Q: What chemical problem does this site pose?

A: The target, a glyoxalase-like domain-containing protein from a Flavobacteriales bacterium, mixes nonpolar side chains with acids and bases, many on loops. A binder must cover the nonpolar surface without stranding charges or backbone groups. Every effect described here comes from a structure prediction model's scoring of a computed interface, unconfirmed by experiment.

Q: The target sequence is: MRTGWYLLLASLLFTYATAAQHTTLRFDHLVFFVADSSLEQALTQQLFHPAEKLATPHPGQGTEGQYVLFLNTSIEFLYMRDSAAARRNEERFGSRYTQRWEPGANPIAFGLIAEPFDTTLAGFHTYHGPDQPEGERYLMAAGNTDPTQPLLYASMPHRAHKTLSSMEEVERADPAIREDLRHYLSHPSGIRRLTGLVLTVPDSTMGAGNVALLQDLEGVEVRKGDGHALTLEFDGAAQGREFRWNEGPELLIRY
The starting minibinder, our first template, is: MKVTFKEFAKWLDEKYPDLKEVREQAKRYAKIDVEIDDDNIQYLPGFTRGYAFAFLDEKLKEK

Here is the predicted structure of the unmutated complex.
């Protein structure tokens, strides 16, 4: 283990070892910036149970999240609720999320985990929003200023989705949450686990900006195509079924 | 030291009275007399979970 070896060398080479170490970014969850509830309704009517008690107003950001959970990840549908608050937050902190509901913007964000969490990570800046406690930070990718590319942000490691290996592990969950967790994870489609994630982008964006970061991300495949699209595979596509959505984001779900 | 969602909700009411939405989310879980642990903390919504980590850190420092 390379990290453990650095600790053994700490006092003599710690400064150089720290400079030589790099943060690992990994996929954690998806966010869709949605103008209305139509995508969420289509998905929850056909495929998923919503995690309705997890619905999260972000009043300082002017937004609200609605969630769907899986064994190993989640999807957030992010709504604009107070555009004045969102613009004030963006002017103060430079977050660049308010343009994501505008025509022509890419409505997809990738929530990542940065391990270790390093506020000096090149290509990112630290974000602390009005709805967060003092010790919480996100890293926001510099490429987020290009609204045609997906938005990228990374959370501290303790925020990582707690992956369950199976529904049997739900029965070992705390009794206080077990019934809710069972409900949220028992989707009417039978879907359990995300097993593939493919982002299709125009050839002109390959190797640049936020797309370049996604090309290096474990668990995300980037392909060139005629436009922007997201393909999700669940459970190895074992049911041989699909769902298509063609009205921002362009979405294909295979399950 | 073991702390509960009821204690967390009380802490939020005292320390962060202006965070109405975060406090309301915590109160949903405070109806259950349950200790916060690594498994159940992840099912608090978004920023409320961040405040739960801050609460736990504060309680650990009191030892």
């Amino acid at each position: 283990m390379r990290t453990g070896w650095y600790l053994l060398l700490a006092s003599l080479l710690f400064t150089y070892a720290t400079a030589a170490q790099h943060t690992t970014l990994r996929f954690d969850h998806l966010v869709f910036f949605v103008a209305d509830s139509s995508l969420e309704q289509a998905l929850t009517q056909q495929l998923f149970h919503p995690a309705e008690k997890l619905a999260t107003p972000h009043p300082g950001q002017g937004t609200e999240g609605q969630y769907v959970l899986f064994l190993n990840t989640s999807i957030e549908f992010l709504y604009m609720r107070d555009s004045a608050a969102a613009r004030r937050n963006e002017e103060r902190f430079g977050s660049r999320y308010t343009q994501r509901w505008e025509p022509g913007a890419n409505p997809i964000a990738f929530g990542l985990i940065a391990e270790p969490f390093d506020t000096t990570l090149a290509g990112f800046h630290t974000y602390h929003g009005p709805d967060q406690p003092e010790g919480e930070r996100y890293l926001m990718a510099a490429g987020n200023t290009d609204p045609t590319q997906p938005l990228l942000y990374a959370s501290m490691p303790h925020r990582a989705h707690k992956t369950l290996s199976s529904m049997e592990e739900v029965e070992r969950a705390d009794p206080a949450i077990r019934e809710d967790l069972r409900h949220y994870l028992s989707h009417p489609s039978g879907i359990r686990r995300l097993t593939g994630l493919v982002l299709t982008v125009p050839d002109s964006t390959m190797g640049a900006g936020n797309v370049a970061l996604l090309q290096d991300l474990e668990g995300v495949e980037v392909r060139k195509g005629d436009g922007h699209a997201l393909t999700l595979e669940f459970d190895g596509a074992a049911q041989g079924r699909e769902f298509r959505w063609n009205e921002g984001p362009e979405l294909l779900i295979r399950y | 030291m073991k702390v509960t969602f009821k204690e967390f909700a009380k802490w939020l009411d005292e320390k962060y009275p202006d965070l109405k939405e975060v406090r309301e989310q915590a109160k949903r879980y405070a109806k259950i007399d349950v200790e916060i642990d690594d498994d159940n903390i992840q099912y608090l919504p978004g920023f409320t979970r961040g405040y739960a980590f801050a609460f736990l850190d504060e309680k650990l420092k009191e030892k």
What do the swaps R28V and Y29W do in the binder's helix 2?

A: The pair underperforms in silico. Arg28 hydrogen-bonds to the backbone of target Lys53, while Tyr29 only grazes target Leu54 and Ile177. Valine's side chain cannot make that bond and tryptophan adds bulk, but the variant has no reliable pose to reveal which matters.

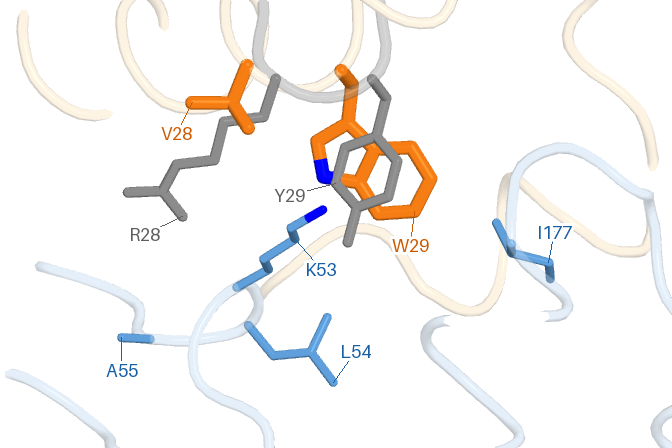
R28V and Y29W near target Lys53, Leu54 and Ile177, with old side chains gray, new ones orange and target residues blue. Only one of the repeated predictions is pictured each time, with dashes for its possible hydrogen bonds; the text counts only contacts that most of the models share.

Q: What about F53T and A54F in helix 4?

A: They are inferior by the score. Binder Phe53 rests against target His158, and binder Ala54 brushes target Pro133. Moving the ring one position along may sacrifice a useful contact, though the new placement is too uncertain to tell.

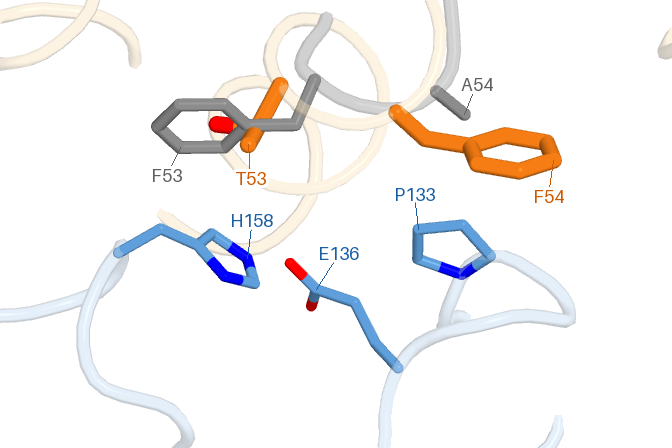
F53T and A54F near target Pro133 and His158.

Q: And R28K in helix 2, with G46P in helix 4?

A: This variant outperforms the template in silico and replaces it. Lys28 loses arginine's hydrogen bond, so that bond appears dispensable. Pro46 keeps glycine's backbone bond to target Arg159 and adds packing against target Tyr67. Proline plausibly helps by supplying nonpolar surface and stiffening the start of the helix.

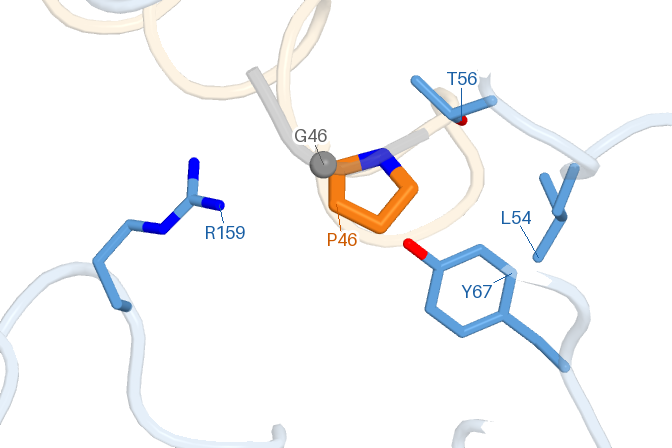
G46P near target Tyr67 and Arg159.

Q: How do Y51F and F53V fare in helix 4?

A: They are expected to reduce affinity. Phe51 still covers target Asp131, Gln132 and Pro133, but lacks the hydroxyl that bonds Tyr51 to the backbone of the first two. Val53 still meets target His158, with a smaller side chain. Either change could be responsible.

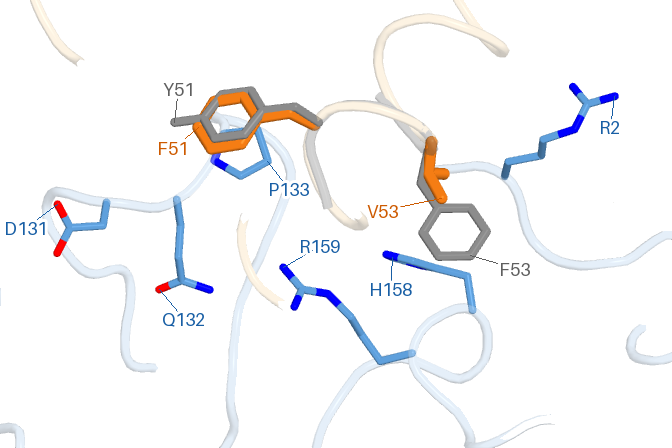
Y51F and F53V near target Asp131, Gln132, Pro133 and His158.

Q: What follows from I32V in helix 2 and F47Q in helix 4?

A: The score is essentially unchanged, and the template stays. Val32 contacts target Ala176 as isoleucine does. Gln47 trades phenylalanine's packing on target Thr56, His58 and Asp131 for a hydrogen bond to the Asp131 backbone, suggesting that a polar group can stand in for the ring.

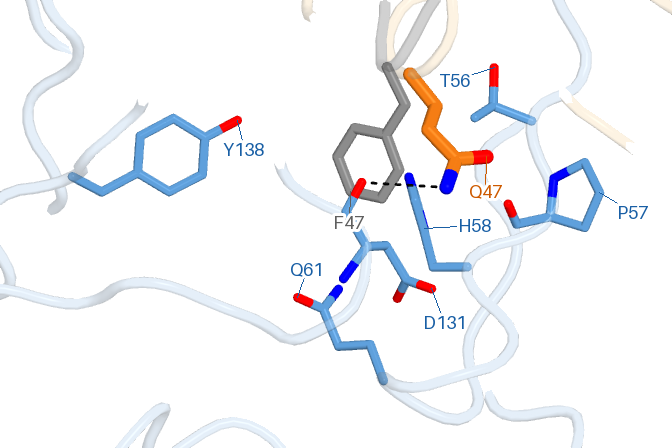
F47Q near target Thr56, His58 and Asp131.

Q: Take L44R, in the loop before helix 4, with P46I.

A: That round is far inferior by the score, with no dependable pose. Leu44 only skims target Leu54, whereas Pro46 engages target Tyr67 and Arg159. Arginine may bring charge into a nonpolar area, or branched isoleucine may fit poorly where proline sits.

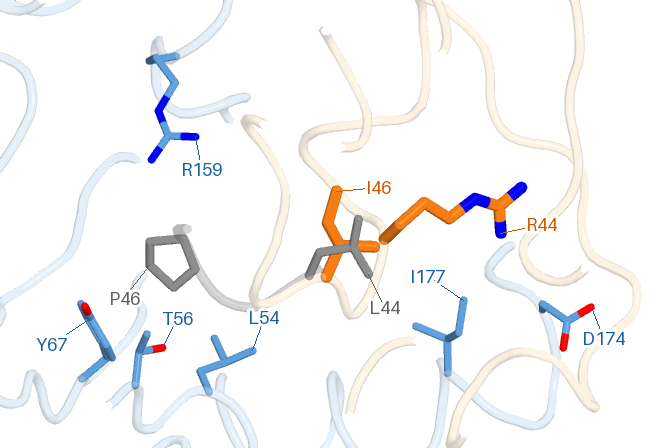
L44R and P46I laid onto the earlier design's pose, near target Leu54, Tyr67 and Arg159.

Q: What about E21R in helix 2 and Y43L in helix 3?

A: Together they underperform in silico. Glu21 lies against target Pro57, and Tyr43 against target Ile177 and Leu181. Leucine may cover that patch less well, but the charge reversal is also suspect, and the model cannot place this variant with confidence.

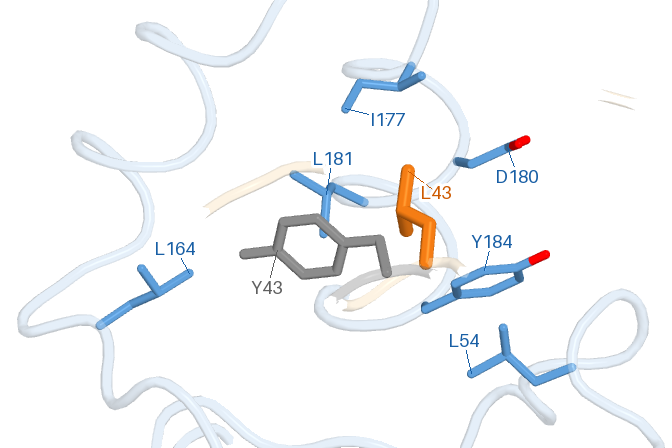
Y43L near target Ile177 and Leu181.

Q: And F5A in helix 1, with F47K in helix 4?

A: These swaps are expected to enhance affinity and enter the template. Position 5 has no stable target contact either way. Lys47 gives up phenylalanine's packing on target Thr56 and His58, but lies along target Asp131 and forms a salt bridge with it. That charge pairing is the likeliest cause, although Pro46 also gains contact with target Leu54.

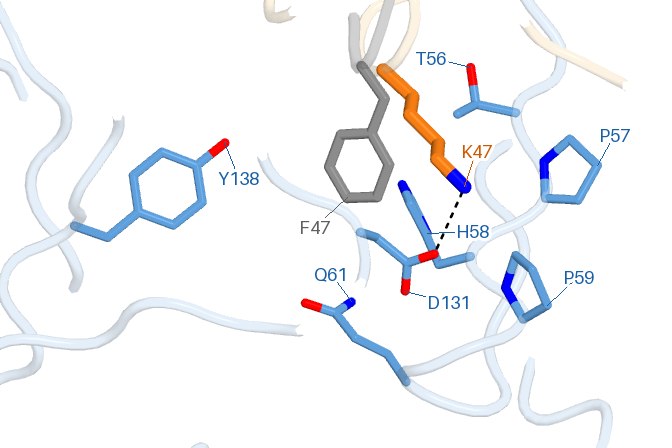
F47K near target Thr56, His58 and Asp131.

Q: How does Q25F in helix 2 do alongside F53L in helix 4?

A: The variant underperforms badly in silico. Gln25 barely reaches target Ala55, and Phe25 finds no lasting partner. Leu53 retains the contact with target His158 and adds target Arg159. These contacts do not explain so large a drop.

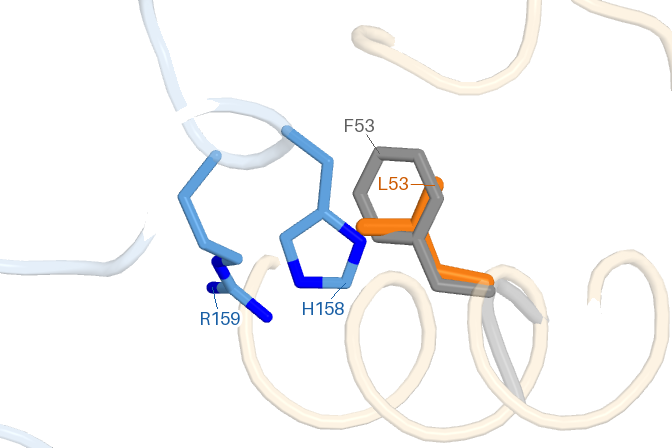
F53L near target His158 and Arg159.

Q: What of L19Q, in the loop before helix 2, with L60E in helix 4?

A: The result is superior by the score and becomes the template. Neither leucine holds a target contact, nor does Glu60, but Gln19's amide bonds to the backbone of target Pro130. Binder Tyr16 also gains packing on target Pro133 and a bond to the backbone of target Glu134. Polar groups seem to suit this loop's exposed backbone.

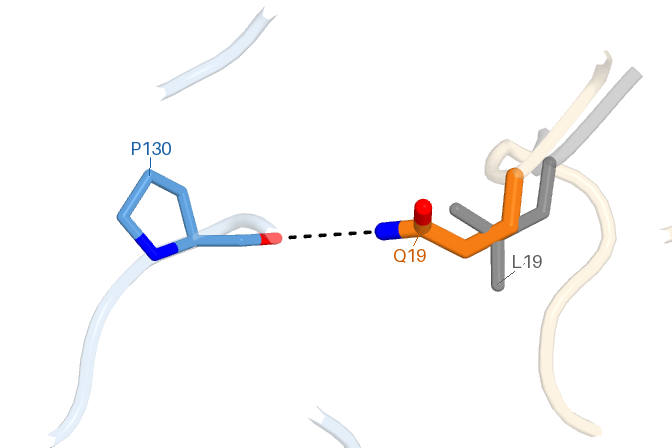
L19Q near target Pro130.

Q: What happens with D39N in helix 3, P45D in the following loop and G50A in helix 4?

A: The trio outperforms the template in silico and is carried forward. Asn39 replaces a salt bridge to target Lys162 with a hydrogen bond. Asp45 contacts target Leu54 as proline does. Ala50 packs against target Pro133, which glycine hardly reaches, and alanine generally favors a helix. Binder Asn40 also gains a bond to target Asp174, so no single swap can take the credit.

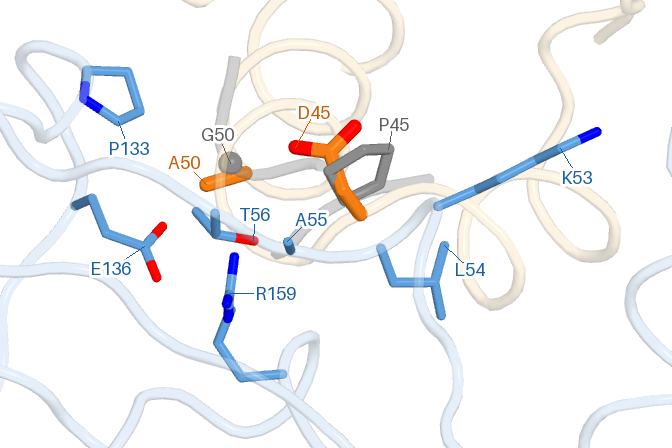
P45D and G50A near target Leu54 and Pro133.

Q: And N40Q in helix 3, with D45F in the loop after it?

A: They are expected to reduce affinity sharply. Phe45 extends beyond target Leu54 to Leu69, Asp180, Leu181 and Tyr184. Yet Gln40 loses asparagine's bonds to the side chain and backbone of target Asp174, and Gln19 releases target Pro130. The added bulk may shift the binder off its polar anchors.

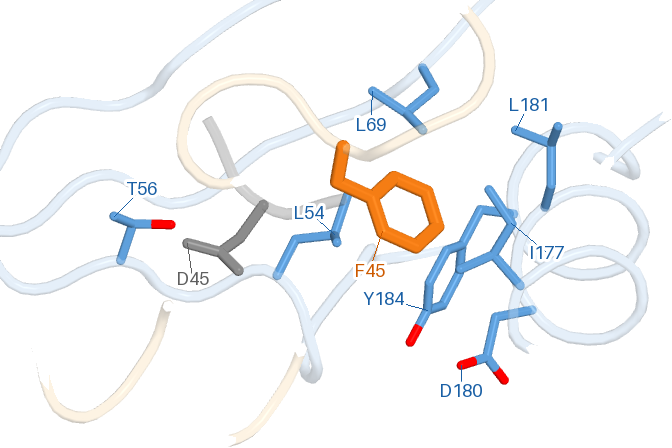
D45F near target Leu54, Leu69, Leu181 and Tyr184.

Q: What about Q19W in the loop before helix 2 and K47H in helix 4?

A: This pair is markedly inferior by the score. Trp19 leans on target Asp131 instead of bonding to target Pro130. His47, usually neutral, bonds to the backbone of target Pro57 and Asp131 but forfeits the salt bridge. Binder Arg49 also loses its backbone partners at target His158 and Ala160. The new contacts apparently fail to compensate.

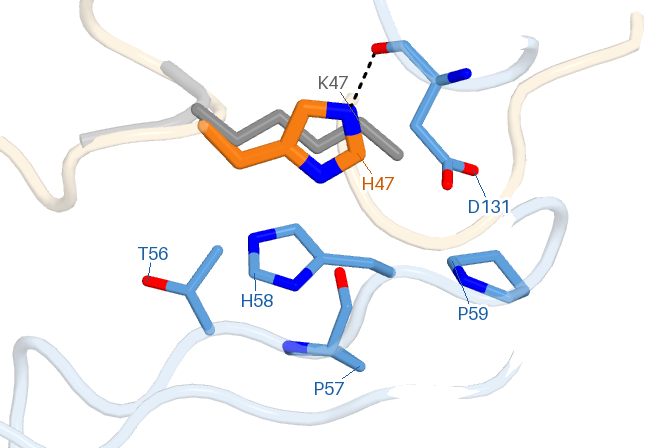
K47H near target Thr56, Pro57 and Asp131.

Q: How does E21A in helix 2 fare with N40Q and Y43F in helix 3?

A: The combination underperforms in silico. Ala21 loses most of glutamate's contact with target Pro57 and Pro59. Phe43 keeps tyrosine's nonpolar partners and adds target Leu164. Gln40 bonds to the backbone of target Arg172 and Asp174 but misses the Asp174 side chain. Both Gln40 variants lose that bond, hinting that asparagine's shorter reach fits better.

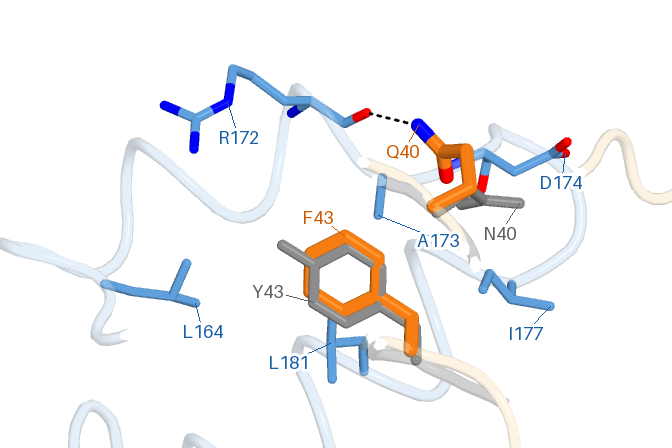
Y43F and N40Q near target Leu164, Arg172, Asp174 and Ile177.

Q: And Y43E in helix 3, with P46A and A50M in helix 4?

A: A large loss of affinity is predicted, and no trustworthy pose emerges. Glutamate puts charge where Tyr43 covers target Ala173, Ile177 and Leu181. Alanine removes the ring that meets target Tyr67, and methionine may crowd target Pro133. Any of these could contribute.

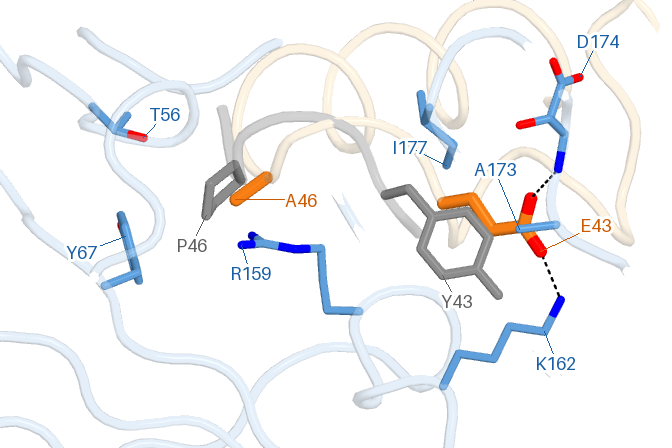
Y43E and P46A near target Tyr67, Arg159 and Ile177.

Q: Which design comes out best?

A: The template carrying F5A, L19Q, R28K, D39N, P45D, G46P, F47K, G50A and L60E is far superior to the start by the score, with a confidently modelled interface.

Its sequence is: MKVTAKEFAKWLDEKYPDQKEVREQAKKYAKIDVEIDDNNIQYLDPKTRAYAFAFLDEKEKEK

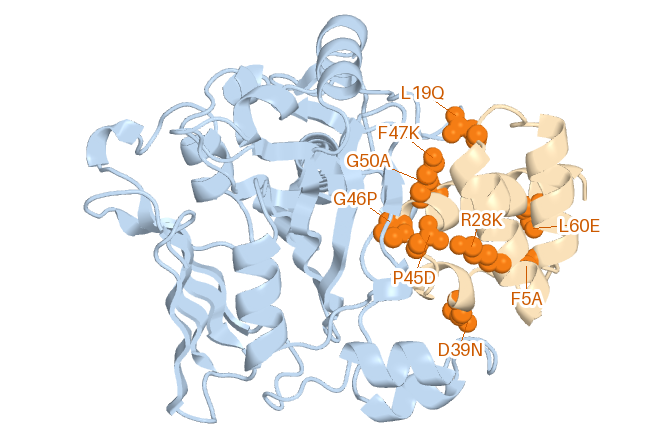
The whole final complex, with the target pale blue, the binder pale orange and side chains that differ from the start as orange spheres.

Q: What does this target want from a binder?

A: The predictions favor a nonpolar core of contacts: an aromatic at binder position 43 over target Ile177 and Leu181, proline at 46 against target Tyr67, and alanine at 50 against target Pro133. Around it, they favor Lys47 pairing with target Asp131, Asn40 bonding to target Asp174, and Tyr16, Gln19, Arg49 and Tyr51 bonding to the target's backbone. Glu21 and Phe53 appear worth keeping, since every variant that replaces either fares worse.

They disfavor charge at 43, a longer amide at 40, and bulk at 19, 45 or 50. The swaps come in groups, so each preference is an inference, but extra packing repeatedly fails to make up for lost polar contacts.